# Mutations in a minibinder designed against a Pirellulaceae alpha/beta hydrolase

A tryptophan on a helix marks the chosen site on the target, an alpha/beta hydrolase family protein from Pirellulaceae. The site combines aromatic and aliphatic side chains with polar groups from helices and loops. All structures and outcomes described here are computed predictions, and none is an experimental measurement.

Target sequence: MQSATGKRSSNKLILIPGFMSPAWMLYPMQQYLKRDFDTVVRWDYPRIFSDLDIVTDSLAKLLDSSNCKSSGESNSERNGERVSIVAHSFGDWITRSALQKTRHQNFGALVSVCPVTTAVPIVRHTRSLSAKLTCELAVMASADRAEVSIPDHIHIKRSIVWVKGEILVQEKSHDPRVARQRHVWAFHNSVLFQRNGWQVIREELQANLFQ

Starting binder, 63 residues: DDDDEEEKLREKFQDMSYEELEKIADKVAKKAEDNGGDFSEEDLEILRIVFEVMDMKEIEEFR

In silico complex, binder last:
């Protein structure tokens, strides 16, 4: 959309929910963030009997559709649709995995909210009653599978937002592109319904995208 | 006054079962979906507190 004559390219924001939090939980934050972005899309994925390769392929295809093919000629960097992402919890793992697969290159910010970056201790102790039927829990039980990196060729500016009342995920990250880590007085899921949580997420999006 | 109302609500939800709290969240979500996804400030407060309490109950059950 916007060329070099404008100060900003097209700004698209994708919101990605966690495992136990359906996409409707992102509605309030979506409304709040619409003030800063041309488009804010809530993305969702199936949870039962899901093949995670199919899920992450689906997100990668959504990212590919934001590709600047029609404007990717000599002016691709100036005409590309810039994609930013807010990913909650396991949604951050899905995002990192999709980034391994996508051909899209024009990224803005990634704000990871209470991300699953390594094994989730409480999931390891859940009786395996659901583990084989729930691929997401299997990933969260394994550090090796949970610790997927963003590939080096993806240039995305990342911040992490943790909560002071975190009882599910571990506050662990070795990603060197994480510019800042913030803390909010909230709980793992309640942060999605709090103005102070939305404000911090917005600040990190702006700091990484427009500063 | 508002702090008293929030505290009373939290105590009320703490005494509820996880399933009762899920019902409250579902009712608020359905109300918002019927209204184009628009949550009132009061409903946002309810959801925030419900999920605070549900999160705490989940960790207690896993121990």

The binder initially engages mainly through helix 3. Its L44, L47 and F51 cover a hydrophobic patch that includes target W24, M25, P28, F193 and W198, while its E52, D55 and M56 gather around target F187. Each mutant is made from, and compared with, the parent, meaning the best design so far.

## E52D and F62M

The E52D and F62M mutant is a poorer predicted binder than the parent. Both positions lie in helix 3, where E52 rests on target F187 and F62 on target I122 and T126. Shortening the acid or removing the ring may weaken this packing, but the mutant cannot be placed reliably on the target. Neither mutation is kept.

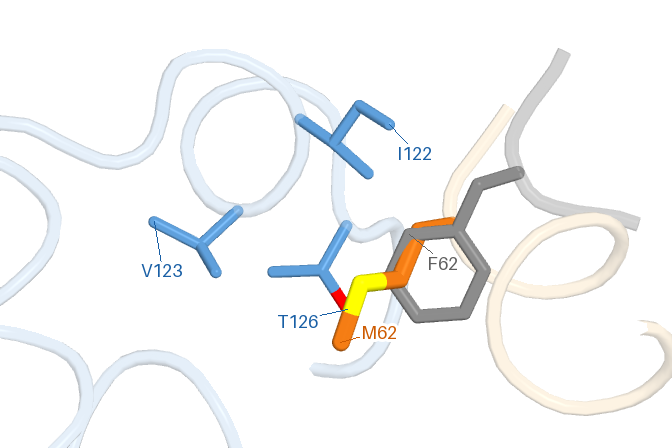
F62M near target I122, V123 and T126, with the old side chain in gray, the new one in orange and target residues in blue. In every panel, a dashed line is a polar contact in that particular model; the discussion ignores those that don't recur across predictions.

## A29K and L47Y

Combining A29K in helix 2 with L47Y in helix 3 gives a poorer predicted binder, and the parent stands. Both original residues touch target W24, and L47 also meets target F193. Larger, more polar side chains could crowd the tryptophan, although the mutant's orientation is too uncertain to show this.

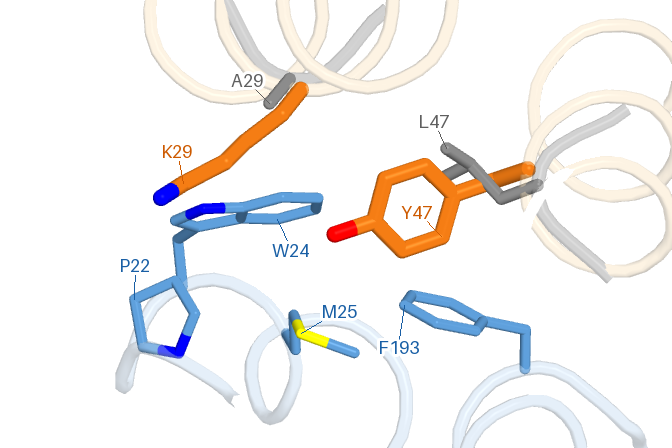
L47Y and A29K, overlaid on the parent's pose, with target P22, W24, M25 and F193.

## F39D and L47I

With F39D and L47I, the design is a poorer predicted binder and is set aside. In the parent, F39 reaches from a loop to target Y27 and P28. Aspartate replaces its nonpolar ring with a charge, while isoleucine moves the branch point of residue 47 beside target W24 and F193. No dependable arrangement emerges, and either mutation could be responsible.

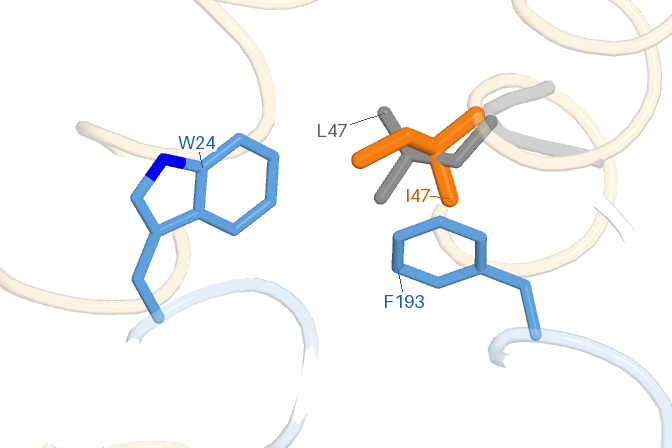
L47I, overlaid on the parent's pose, beside target W24 and F193.

## L47D

L47D alone makes a poorer predicted binder and is discarded. The mutant's contacts are unresolved, but the parent's leucine lies against target W24 and F193. A carboxylate there would probably give up water without finding a compensating polar partner.

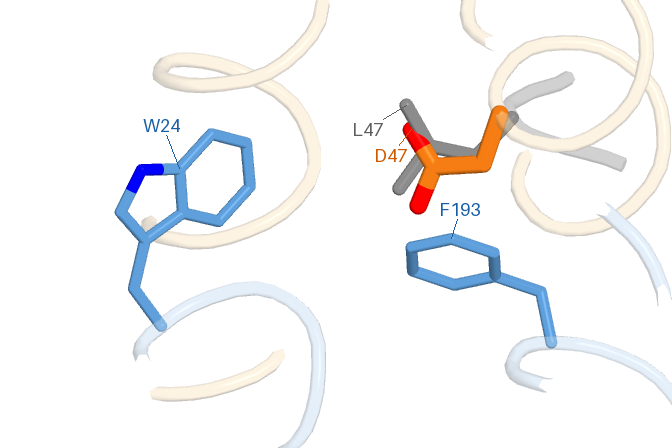
L47D with target W24 and F193.

## A29E and E52I

The pair A29E and E52I yields a poorer predicted binder, leaving the parent in place. A long acid replaces the alanine that touches target W24, and a branched hydrocarbon replaces the glutamate on target F187. Bulk or charge at position 29 is a plausible cost, as with A29K, but neither mutant isolates that position or docks with confidence.

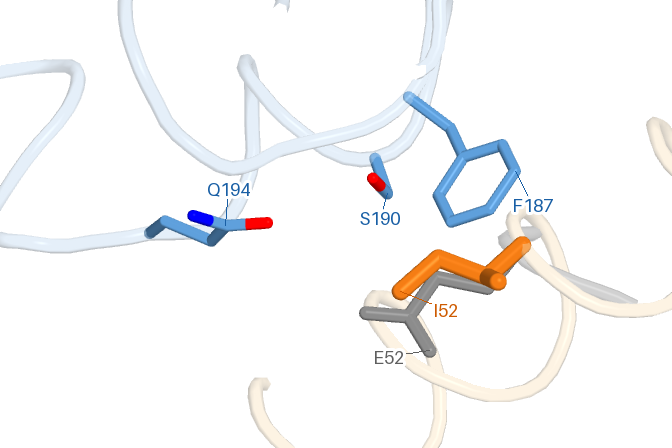
E52I, overlaid on the parent's pose, near target F187, S190 and Q194.

## F62Y

F62Y leaves predicted binding essentially unchanged and is not adopted. Near the end of helix 3, phenylalanine contacts target I122 and T126, whereas tyrosine retains only I122. The added hydroxyl and the lost threonine contact appear to matter little.

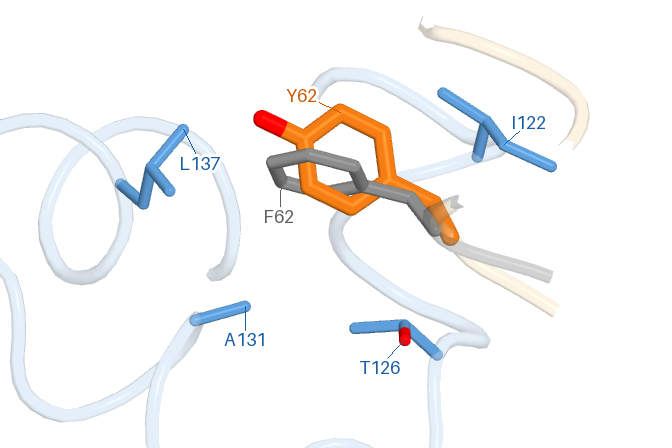
F62Y, with the parent overlaid on the mutant's pose, among target I122, T126, A131 and L137.

## E33D, E52V and D55T

Together, E33D, E52V and D55T produce a poorer predicted binder, and none is retained. In the parent, E33 of helix 2 only grazes target W24 and Y27, while E52 and D55 lean on target F187. D55 also hydrogen bonds to the backbone of target H188 and N189 and to the N189 side chain. Neutral, branched threonine may be unable to reproduce those bonds, though the mutant's placement is uncertain and the other mutations may contribute.

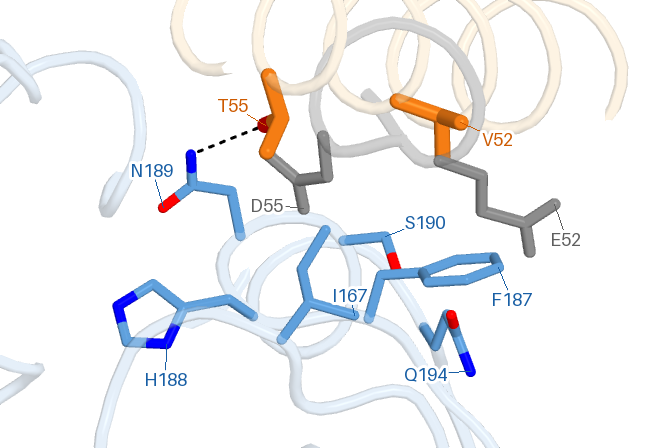
D55T and E52V with target I167, F187, H188, N189, S190 and Q194.

## L47V

L47V gives a better predicted binder and becomes the parent. Leucine contacts both target W24 and F193, whereas valine, shorter by one carbon, keeps only F193. Binder E33 now settles against target Y27. A smaller nonpolar residue may let the neighbouring helix seat more comfortably, an inference consistent with the results for charged aspartate and for the mutants carrying the larger tyrosine and isoleucine.

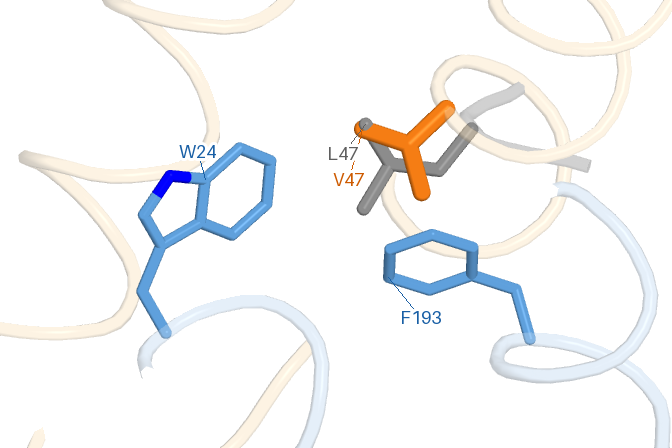
L47V beside target W24 and F193.

## D4E and D55E

Adding D4E and D55E makes a better predicted binder, and both are carried forward. Position 4, in helix 1, has no persistent target contact before or after. In the current parent, D55 touches target I167 and hydrogen bonds to the backbone and side chain of target N189. E55 instead lies along target F187, H188 and N189 and bonds to the backbone of H188, N189 and S190.

The extra methylene plausibly brings the carboxylate to the start of this target helix, where exposed backbone NH groups suit an anion. D55E is therefore the likelier cause, although it is not tested alone.

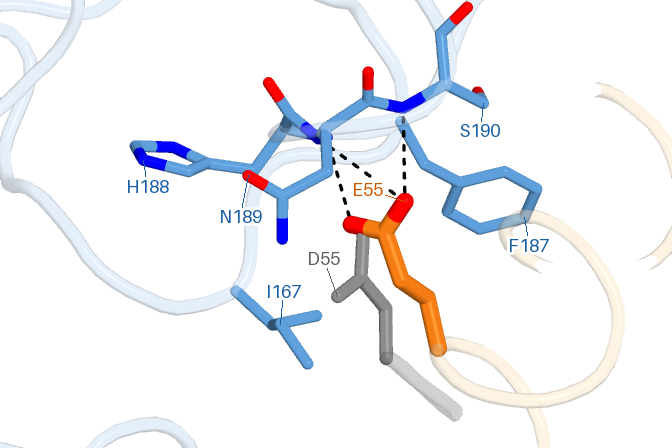
D55E with target I167, F187, H188, N189 and S190.

## D26N and L44I

The D26N and L44I mutant is a comparable predicted binder, so the parent remains. Neither aspartate nor asparagine at position 26, in helix 2, holds a steady target contact. Isoleucine at 44 meets target P28, F193 and W198 just as leucine does, suggesting that this nonpolar surface accepts either shape.

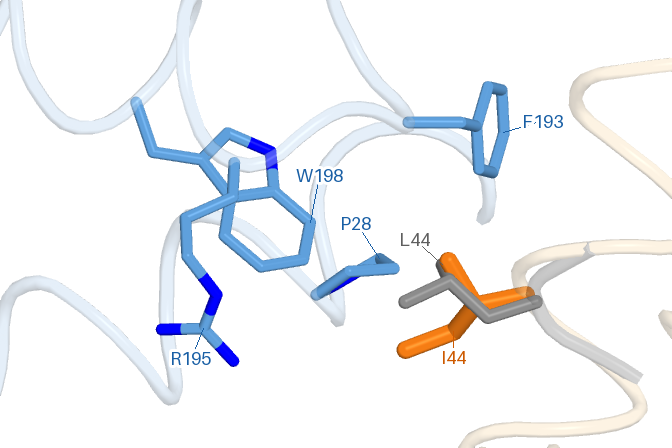
L44I among target P28, F193, R195 and W198.

## A29G, L44I and F51L

A29G, L44I and F51L together give a better predicted binder, which becomes the parent. Glycine at 29 only brushes target W24, where alanine packs against it, and I44 keeps the partners of leucine. L51 retains target M25, S190 and F193 but gives up the phenylalanine's contacts with target W24 and N189. Elsewhere, binder E33 gains target W24 and binder F39 gains target F193.

Less bulk around the tryptophan may allow helix 2 and the following loop to close in. The earlier neutral result with L44I points toward A29G or F51L, but their contributions cannot be separated.

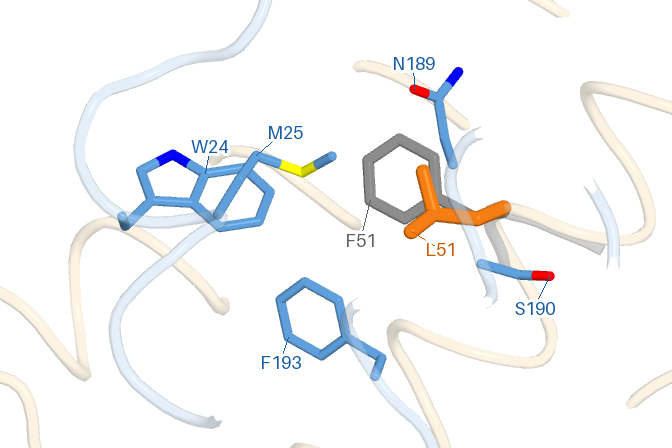
F51L with target W24, M25, N189, S190 and F193.

## E7A

E7A makes no appreciable difference to predicted binding and is not kept. Neither glutamate nor alanine at this helix 1 position engages the target consistently, so the charge appears dispensable to the interface.

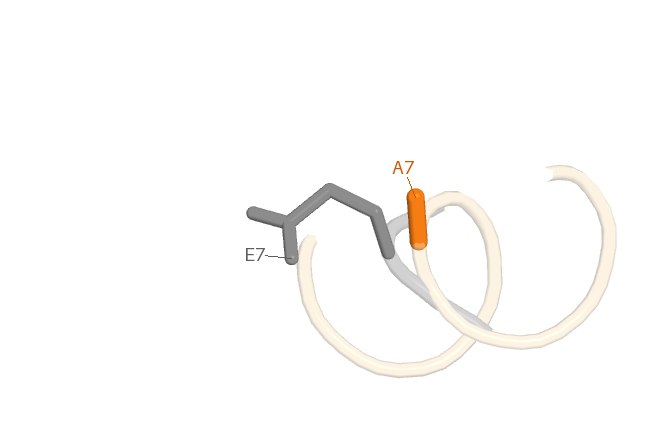
E7A, with no target residue close enough to be drawn.

## D26N, E58I and E61A

The mutant carrying D26N, E58I and E61A is about as good a predicted binder as the parent, which stays. Residue 26 remains at the fringe of target W24. In helix 3, residue 58 exchanges target H125 for I167, and E61A removes a salt bridge to target R127. The new hydrophobic contact may offset the lost ion pair, or both may be minor.

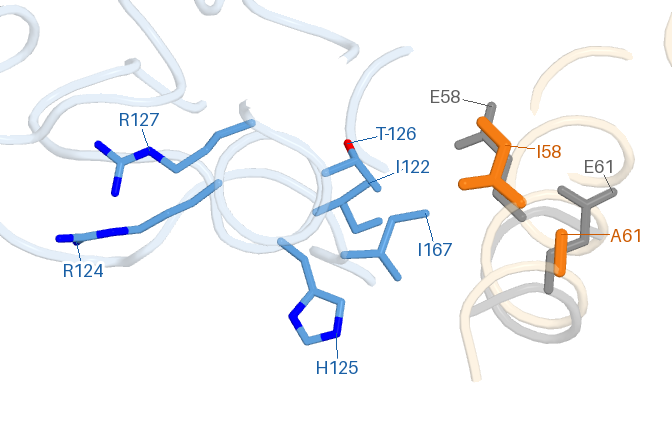
E58I and E61A near target I122, R124, H125, T126, R127 and I167.

## D26N

On its own, D26N gives an equivalent predicted binder and is not adopted. Aspartate skims target P22 and W24, and asparagine skims only W24. Such marginal contact offers little apparent reason to prefer either the acid or the amide.

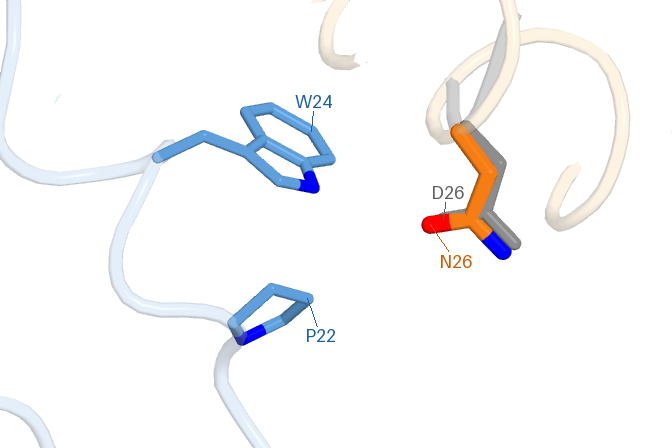
D26N near target P22 and W24.

## E19A, E58I and F62N

Predicted binding holds roughly level with E19A, E58I and F62N, and the parent is unchanged. E19A removes a salt bridge from helix 2 to target R127. Residue 58 again moves from target H125 to I167, residue 62 shifts from target R124 to I122, and binder R48 loses target F193. Tolerance of so much rearrangement suggests that contacts with the target loop around H125 are secondary.

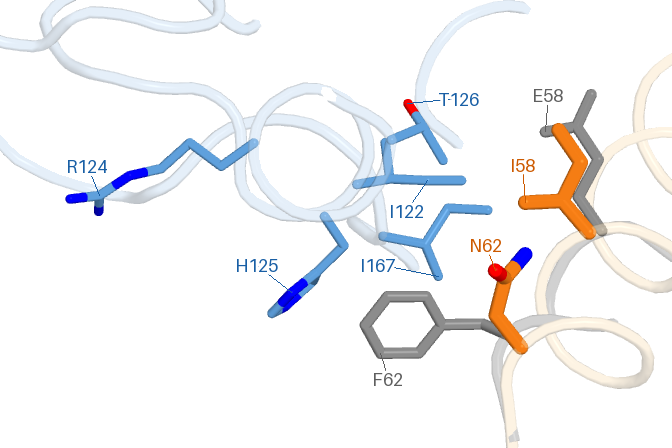
E58I and F62N with target I122, R124, H125, T126 and I167.

## L51I, E52Y and F62I

The combination of L51I, E52Y and F62I is a far poorer predicted binder and is rejected. I51 keeps target S190 and F193 but trades M25 for N189, and binder I44 loses target F193. Y52 stays on target F187, while I62 leaves target R124 and scarcely reaches I167.

Branching close to the backbone at position 51 may disturb the fit of helix 3 on the hydrophobic patch. However, every mutant that replaces E52 also fares worse, and the large drop cannot be assigned to one mutation.

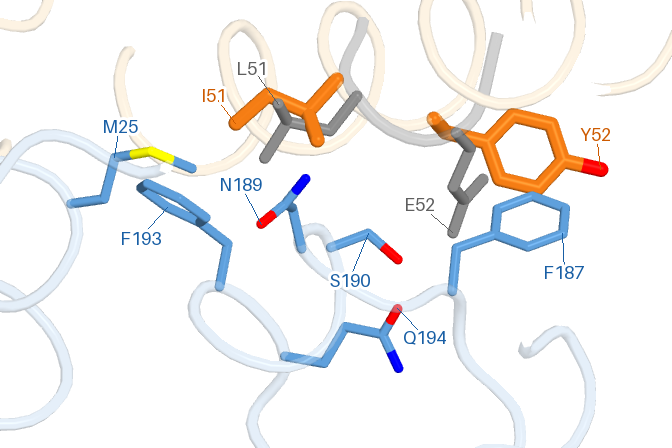
L51I and E52Y with target M25, F187, N189, S190, F193 and Q194.

## D26N, E55D and F62L

Introducing D26N, E55D and F62L results in a poorer predicted binder, so the parent is retained. Residue 26 stays in light contact with target P22 and W24, and residue 62 moves from target R124 to I122. D55 keeps only target F187, losing the packing on target H188 and N189 and the backbone hydrogen bonds to H188, N189 and S190. Because D26N alone is neutral and position 62 tolerates some substitutions, the shortened acid is the most likely cause.

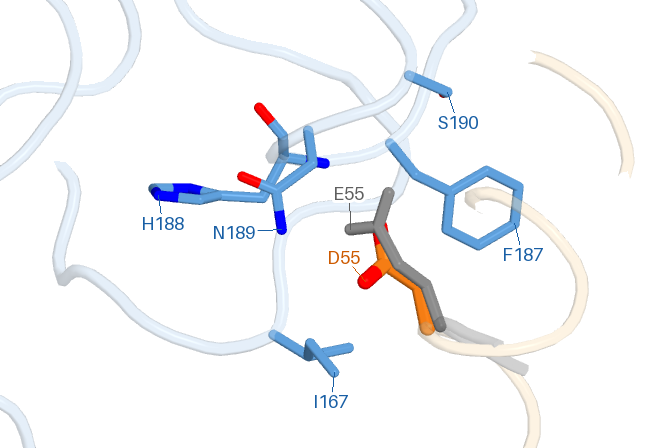
E55D beside target I167, F187, H188, N189 and S190.

## The resulting design

The best design carries D4E, A29G, L44I, L47V, F51L and D55E. It is a far better predicted binder than the starting design, and its interface is modelled with confidence.

Final sequence: DDDEEEEKLREKFQDMSYEELEKIADKVGKKAEDNGGDFSEEDIEIVRIVLEVMEMKEIEEFR

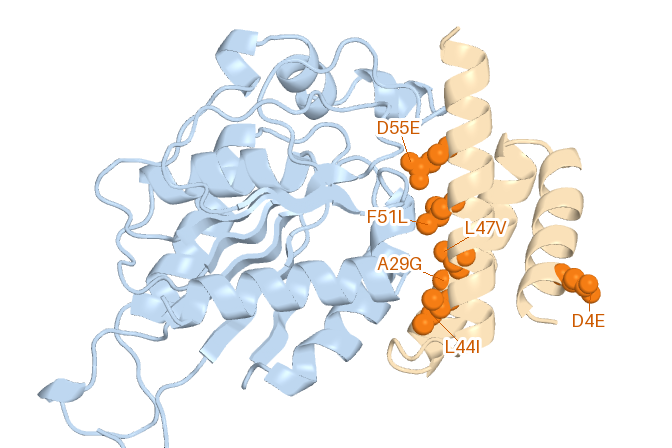
The whole final complex, with the target in pale blue, the binder in pale orange and side chains that differ from the start as orange spheres.

## What the target wants from a binder

The predictions favor compact nonpolar side chains around target F193, which binder F39, I44, V47 and L51 all contact. In the final complex, binder A25, E33, F39 and V47 also surround target W24. Valine at 47 is the one improvement shown in isolation, and position 44 accepts leucine or isoleucine. Glycine at 29 and leucine at 51 are favored as part of a combination.

The preferred polar anchor is glutamate at 55, apparently because it reaches the backbone of target H188, N189 and S190. Beside it, binder E52, M56 and I59 cover target F187. Binder positions 7, 19, 26, 58 and 61 appear more permissive, as does 62 for tyrosine or asparagine.

The predictions disfavor aspartate at 47. With less certainty, because these mutations come in groups, they also argue against tyrosine or isoleucine at 47, long charged residues at 29, an acid in place of F39, isoleucine at 51, replacing E52 and shortening the side chain at 55.